The target is an Fe2OG dioxygenase domain-containing protein from the Zingiberales, possibly just one domain of it. Its site is the edge of a β-sheet, together with the adjoining loops.

Target sequence: MELKSVAGTLLEVMAKNLGVAPEEFSTIFQDQTQAVRFNYYPPCPRADEVLGLSPHTDGSGLTLLLQVNDVEGLHIRKGGNWFPVKPLPGALIANIGDIIEILSNGVYKSVEHRAIINTKEERISIATFHGPREYSALIGPLAEIMKGCKPKYVSMSYGEFMKAYLSTKLEGRRLMESLKL

Starting binder, a 68-residue minibinder: MRRYRYRPLEFNFGLAGIPIRLRIVVPPHVDDDDDDDEEVYFITHVLVVVDNGRVYIYVSRTPFRVRR

Here is the predicted structure of the unmutated complex.
């Protein structure tokens, strides 16, 4: 419910920061959250070799994550290293997905992340996914963002992107690297 | 001895203007009867999608095994 307002505000701010009209994003992205995933990770005392969710990027534009309980489990990757994201009570975590990386011609980067199993406590989180309205939408660098530079990513329909994404899911950033020009 | 029981997780939320009451049953871990040295745990993901006014629910329970 409140997540629709947060996502919309973030998309408007991102458009402004990219120097494009907010309508450039609003015509592409859904105006209501229509998908939510509940994630349950059990406690496991012997979990040091098990991932709750393997490394990946999100095929969304923007993912908002609420941790239901304050148990660490989300890691992000930067510079070849993994860093924990500490939950803040009542805060949302905003992850940029593949779609915004492509639309922004790489000004925003989709974050590679993973989930771990905690040895003592279960972890419960809720993710909402904010993506393009239509599978026919063209996903490619926006002309106003490129500023005369060449596009850094191939363009394709959202449907074609999702087919490729689902074929290579949970393979880190492999798909995103393959889409770079 | 097992300490876990089935435990429901209950969520009340709105999605695309539709009020939803969701009850998720989380299974306990179990011993593998074929291998006394292993336990089986479950990761549960529940995806709820509203499409054209209809609610779709997809459940994934992913087992993993660890040695005792």
């Amino acid at each position: 419910m409140e997540l629709k307002s947060v996502a919309g505000t973030l998309l408007e701010v991102m458009a402004k920061n990219l120097g494009v009209a907010p309508e450039e994003f609003s015509t592409i992205f859904q105006d209501q959250t229509q998908a939510v995933r509940f994630n349950y990770y059990p406690p496991c005392p012997r979990a040091d070799e098990v991932l709750g969710l393997s490394p990946h990027t999100d095929g969304s534009g923007l993912t908002l994550l609420l941790q239901v309980n304050d148990v660490e489990g989300l890691h992000i990757r930067k510079g070849g290293n993994w860093f924990p994201v500490k939950p803040l009570p009542g805060a949302l975590i905003a992850n940029i997905g593949d779609i915004i990386e492509i639309l922004s011609n790489g000004v925003y980067k989709s974050v590679e992340h993973r989930a771990i199993i905690n040895t003592k406590e279960e972890r419960i989180s809720i993710a909402t996914f904010h993506g393009p309205r239509e599978y026919s939408a063209l996903i490619g660098p926006l002309a106003e963002i490129m500023k005369g530079c060449k596009p850094k990513y191939v363009s394709m329909s959202y449907g074609e992107f999702m087919k490729a994404y689902l074929s290579t899911k949970l393979e880190g950033r492999r798909l995103m690297e393959s889409l770079k020009l | 001895m097992r300490r876990y029981r089935y435990r429901p997780l209950e969520f009340n939320f709105g999605l695309a203007g539709i009020p939803i009451r969701l009850r998720i049953v989380v299974p306990p871990h179990v011993d593998d009867d074929d291998d006394d040295d292993e336990e089986v745990y479950f990761i549960t993901h529940v995806l709820v999608v509203v499409d054209n006014g209809r609610v779709y629910i997809y459940v994934s329970r992913t087992p993993f095994r660890v040695r005792r």

All structures and binding outcomes here come from computation rather than experiment.

The binder's third strand runs alongside the target's edge strand, making backbone hydrogen bonds with target Gln34, Val36, Phe38 and Tyr40. Its first two strands cover the neighbouring side chains, and its fourth reaches the target loop around Cys44. Each mutant carries replacements in the binder and is compared with the template, the best design up to that point.

All told, the D36P/I43T mutant is predicted to bind the target more strongly. Binder position 36 lies in a loop and makes no lasting target contact as either aspartate or proline. On the third strand, Thr43 keeps the isoleucine's contacts with target Tyr41 and Gly52 but loses Ile117, while binder Leu47 picks up target Phe129. Proline may stiffen the loop, and threonine suits a strand, but their effects cannot be separated. Both replacements enter the template.

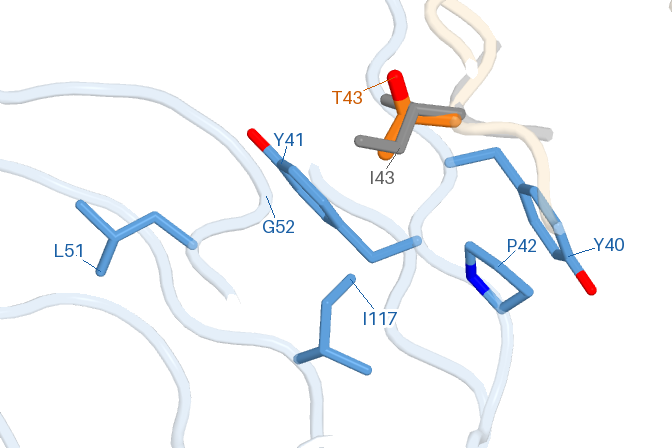
I43T near target Tyr41, Gly52 and Ile117, with the old side chain gray, the new one orange and the target's residues blue. Each close-up shows one of several predicted models, with close polar atoms joined by dashes; some don't hold up in repeat predictions, and the text doesn't count them.

The predicted effect of V49I with F64Q is that binding gets weaker. Binder position 49 only grazes target Gln34 and Ala35 either way. On the fourth strand, Phe64 lies against target Pro42, Cys44, Val50 and Ile117, whereas glutamine keeps only Val50. A polar amide plausibly suits this nonpolar patch less than a ring does, though the salt bridge from binder Glu39 to target Arg46 also disappears. The template is unchanged.

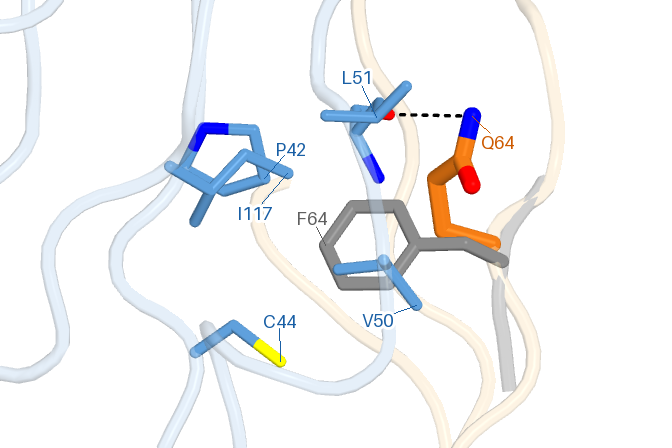
F64Q beside target Pro42, Cys44, Val50 and Ile117.

If the binder undergoes P28V and E39I, its complex with the target is expected to form more readily. Val28, on the second strand, reaches target Tyr40, which the proline does not steadily touch. Ile39 gives up the salt bridge to target Arg46 and finds no new partner. Nearby contacts shift, with binder Arg7 also settling against Tyr40. Better coverage of that ring, or two residues that favor strands, may explain the gain. This mutant becomes the template.

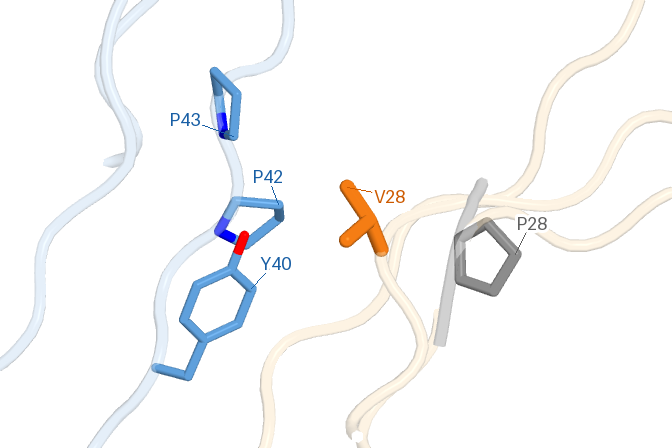
P28V near target Tyr40, Pro42 and Pro43.

Overall, the V46A/R61H mutant binds about as well as the template in the model. Binder position 46 hydrogen-bonds to target Phe38 through its backbone, which alanine does just as valine does. Position 61, on the fourth strand, stays clear of the target with either side chain. Neither replacement is kept.

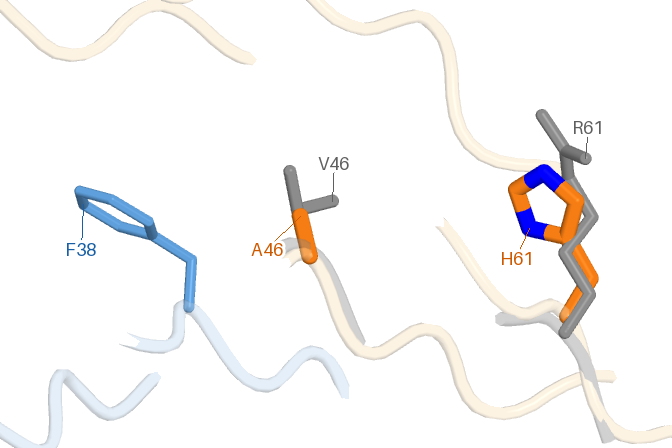
V46A and R61H, with target Phe38.

The computed effect of V26P with V46A is that binding gets much weaker. No reliable bound arrangement emerges, so the new contacts are unknown. In the template, second-strand Val26 rests on target Tyr40. Proline lacks a backbone NH and may disrupt the binder's own sheet. Since V46A is tolerated alongside R61H, the proline is the likelier cause, although it is not tested alone. The template stays.

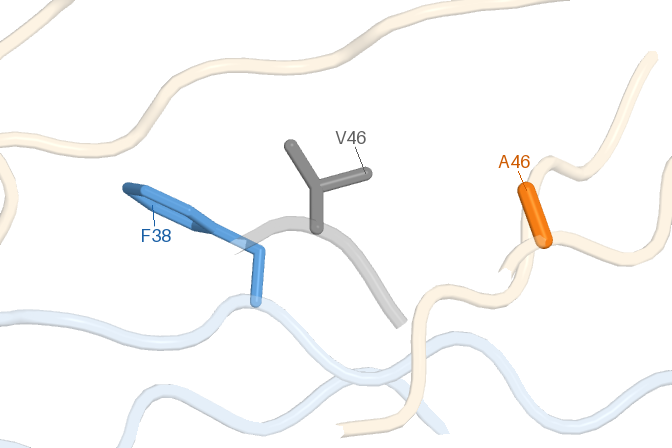
V46A near target Phe38, with the mutant laid onto the template's pose.

With L15N and Y41L, the complex is predicted to form far less readily. Binder Leu15, on the first strand, covers target Thr33 through Val36, while the polar asparagine holds no steady contact there. Binder Ala16 also loses its backbone bond to target Thr33. On the third strand, Leu41 keeps the tyrosine's contacts with target Pro42 and Cys44 but misses Pro45, and binder Phe64 slips off Pro42 and Cys44. Both ends of the interface appear loosened, and the pair is dropped.

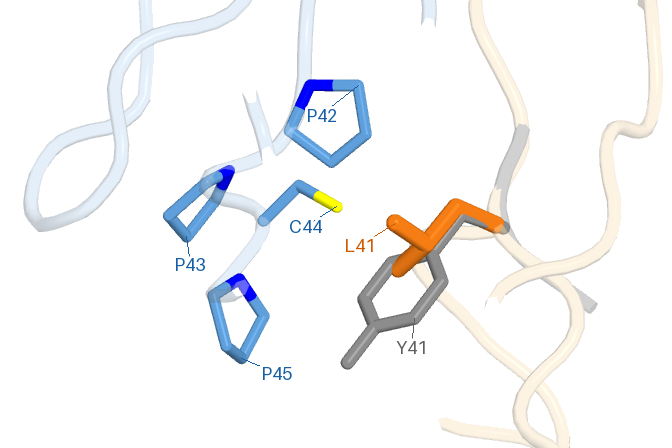
Y41L against the target loop from Pro42 to Pro45.

All told, the L9F/F11S mutant is modelled as binding no differently from the template. Both positions are on the binder's first strand. Ser11 keeps target Phe38 but loses the phenylalanine's contacts with Ile124 and Ile126. Phe9 touches target Tyr40, as the leucine does, and adds Ile124, so the new ring may partly stand in for the lost one. The template is retained.

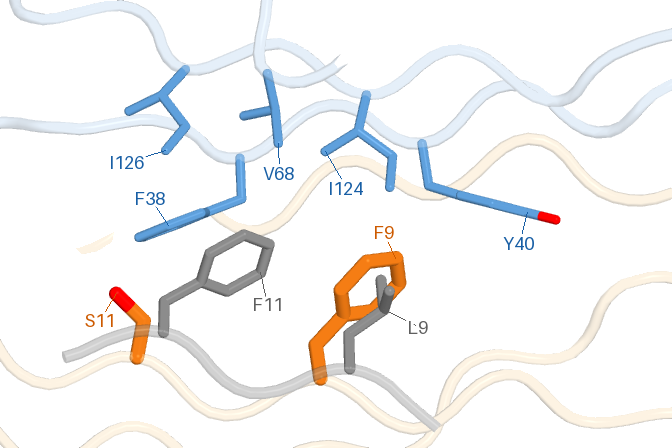
L9F and F11S among target Phe38, Tyr40, Ile124 and Ile126.

The expected effect of Y41M with V46Y is that binding gets much weaker. Binder Met41 touches target Pro42 and Cys44 but, like leucine, misses Pro45. Tyr46 preserves the backbone bond to target Phe38, while binder Leu9 leaves target Tyr40. Methionine may fit the proline-rich loop poorly, or the bulky Tyr46 may crowd the paired strands. Neither replacement goes forward.

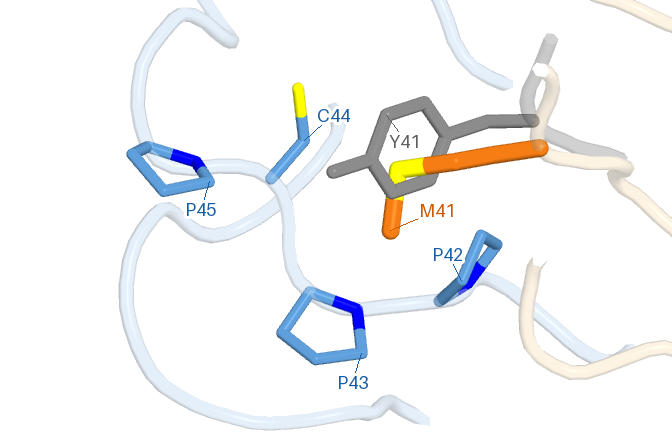
Y41M beside target Pro42, Cys44 and Pro45.

If the binder undergoes F13Y and L47F, the complex is predicted to form about as readily as before. First-strand Tyr13 keeps target Val36 and Phe38 and adds Leu3, Ile126 and Thr128. Third-strand Phe47 keeps target Arg37 and adds Ala35 and Phe129, while binder Arg67 loses its hydrogen bond to target Arg46. The larger side chains fit, but their wider reach brings no evident benefit, and the template stands.

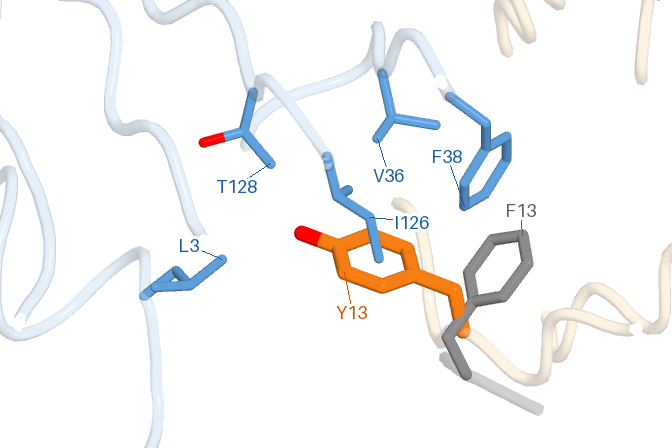
F13Y among target Leu3, Val36, Phe38, Ile126 and Thr128.

On balance, the R7W/Y41W mutant is computed to bind the target much more weakly. Binder Arg7, on the first strand, lies against target Tyr40 and forms a salt bridge with Glu122. The uncharged tryptophan merely brushes both. Binder Trp41 keeps the tyrosine's contacts, including target Pro45, and adds Pro43. The lost charge pair is a plausible cause, but a poor fit of the larger ring at 41 cannot be excluded. The pair is discarded.

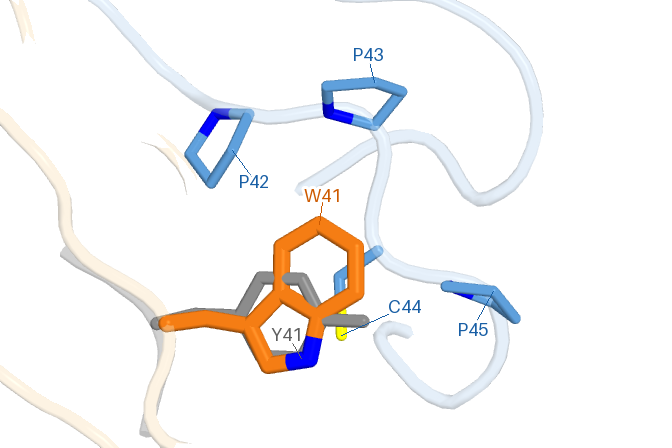
Y41W against target Pro42, Pro43, Cys44 and Pro45.

The predicted effect of F42L with T44I is that binding gets much weaker. On the binder's third strand, position 42 only skims target Tyr40 and Pro42 before and after, and Ile44 retains the threonine's backbone bond to Tyr40. Elsewhere, binder Leu9 moves from target Tyr40 to Ile124, and binder Thr43 and Val48 lose side contacts. These modest shifts do not explain so large a drop. The template is unchanged.

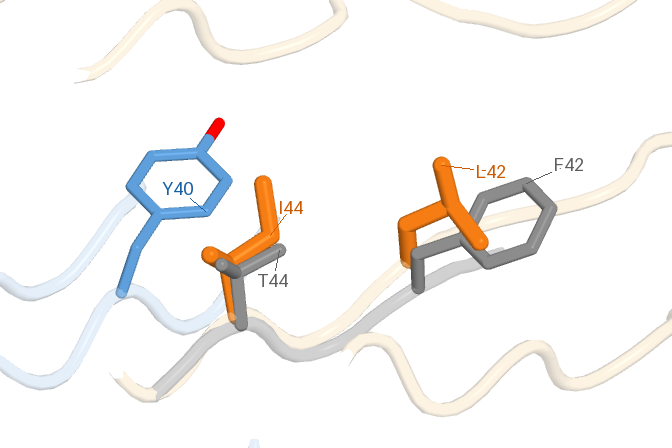
T44I and F42L next to target Tyr40.

Given R2I and V46A, the complex is expected to form about as readily as the template's. Binder position 2, at the start of the first strand, makes no lasting target contact in either form. Ala46 again keeps the backbone bond to target Phe38. Binder Ala16 loses its bond to target Thr33 at no apparent cost. Neither replacement is adopted.

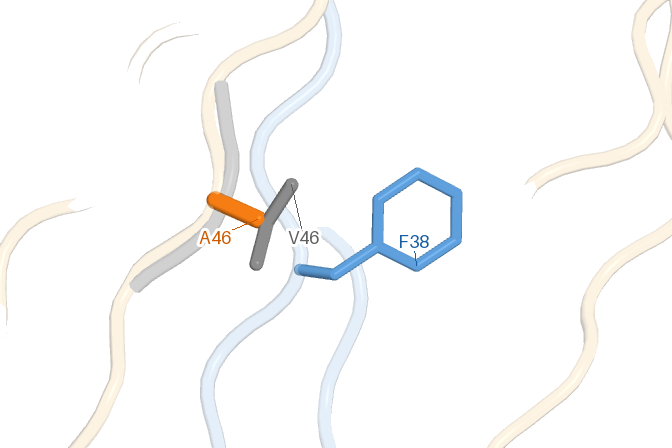
V46A opposite target Phe38.

All told, the F11S/L47A mutant is predicted to bind far more weakly. The model finds no dependable placement for it. In the template, binder Phe11 covers target Phe38, Ile124 and Ile126, and binder Leu47 lies along target Arg37. Shrinking both probably removes too much nonpolar surface. F11S is tolerated alongside L9F, so the difference could lie in Ala47, the absence of Phe9, or both. The template stays.

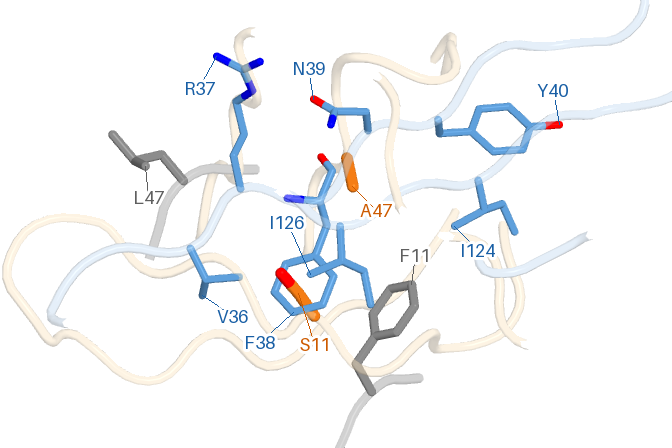
F11S and L47A near target Arg37, Phe38, Ile124 and Ile126, with the mutant laid onto the template's pose.

The modelled effect of F13L with L47M is that binding gets neither stronger nor weaker. Binder Leu13 touches target Val36 and Phe38 just as the phenylalanine does. Met47 keeps the leucine's contact with target Arg37 and extends to Phe129. Both positions seem to accept a range of sizeable, largely nonpolar side chains. The template is retained.

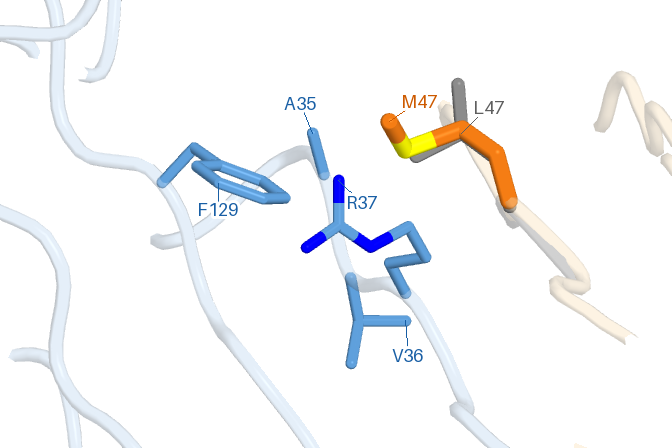
L47M beside target Ala35, Arg37 and Phe129.

If the binder undergoes V28P and T43I, the complex is predicted to form less readily. Both replacements restore starting residues. Binder Pro28 still touches target Tyr40 here, and Ile43 regains target Ile117, but binder Arg7 and Leu9 both leave Tyr40. This suggests that Val28, Thr43 or both help seat the binder around that ring. The reversions are not kept.

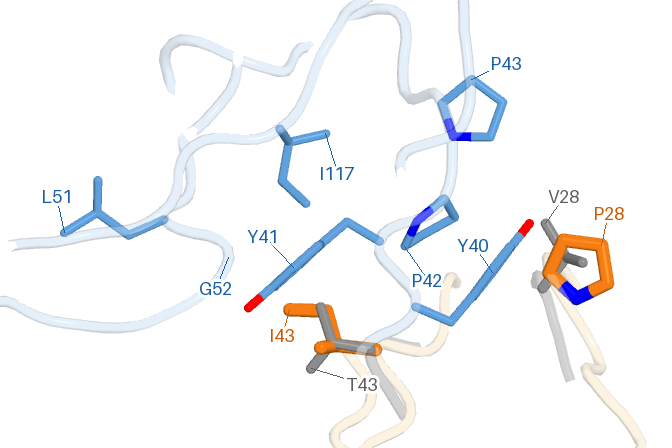
T43I and V28P near target Tyr40, Tyr41, Gly52 and Ile117.

The best design overall carries P28V, D36P, E39I and I43T. It has a confidently modelled interface and is predicted to bind more strongly than the starting binder.

Final sequence: MRRYRYRPLEFNFGLAGIPIRLRIVVPVHVDDDDDPDEIVYFTTHVLVVVDNGRVYIYVSRTPFRVRR

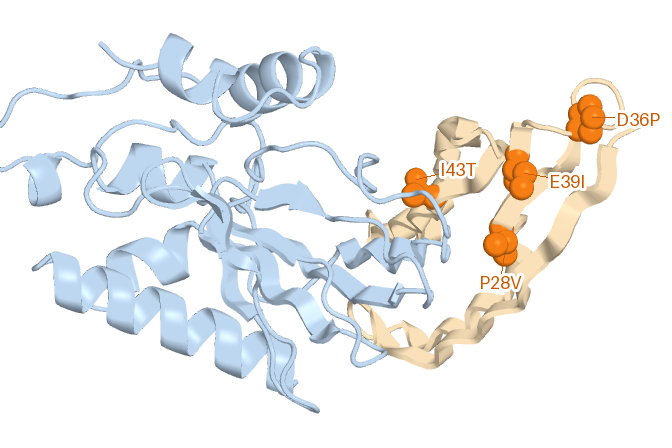
The whole final complex, with the target pale blue, the binder pale orange and the side chains that differ from the start as orange spheres.

The predictions favor a binder that extends the target's sheet through the backbone of binder Thr44, Val46, Val48 and Val50, with alanine also acceptable at 46. Target Val36, Phe38 and Tyr40 are best covered by nonpolar side chains: binder Phe11, Leu15, Val26 and Val28, plus phenylalanine, tyrosine or leucine at 13. Leucine, methionine or phenylalanine suits binder position 47, against target Arg37. The favored design also keeps binder Tyr41 and Phe64 on the target loop around Pro42 and Cys44, Thr43 by target Gly52, and Arg7 paired with target Glu122. A salt bridge to target Arg46 appears dispensable.

Because the replacements come in pairs, the cautions are inferences. The predictions disfavor proline in the binder's second strand, polar residues at 15 or 64, loss of the charge at 7, shrinking 11 and 47 together, and changing Phe42 and Thr44 together. Every mutant that replaces binder Tyr41 is predicted to bind much more weakly, and added contacts alone do not guarantee a better computed outcome.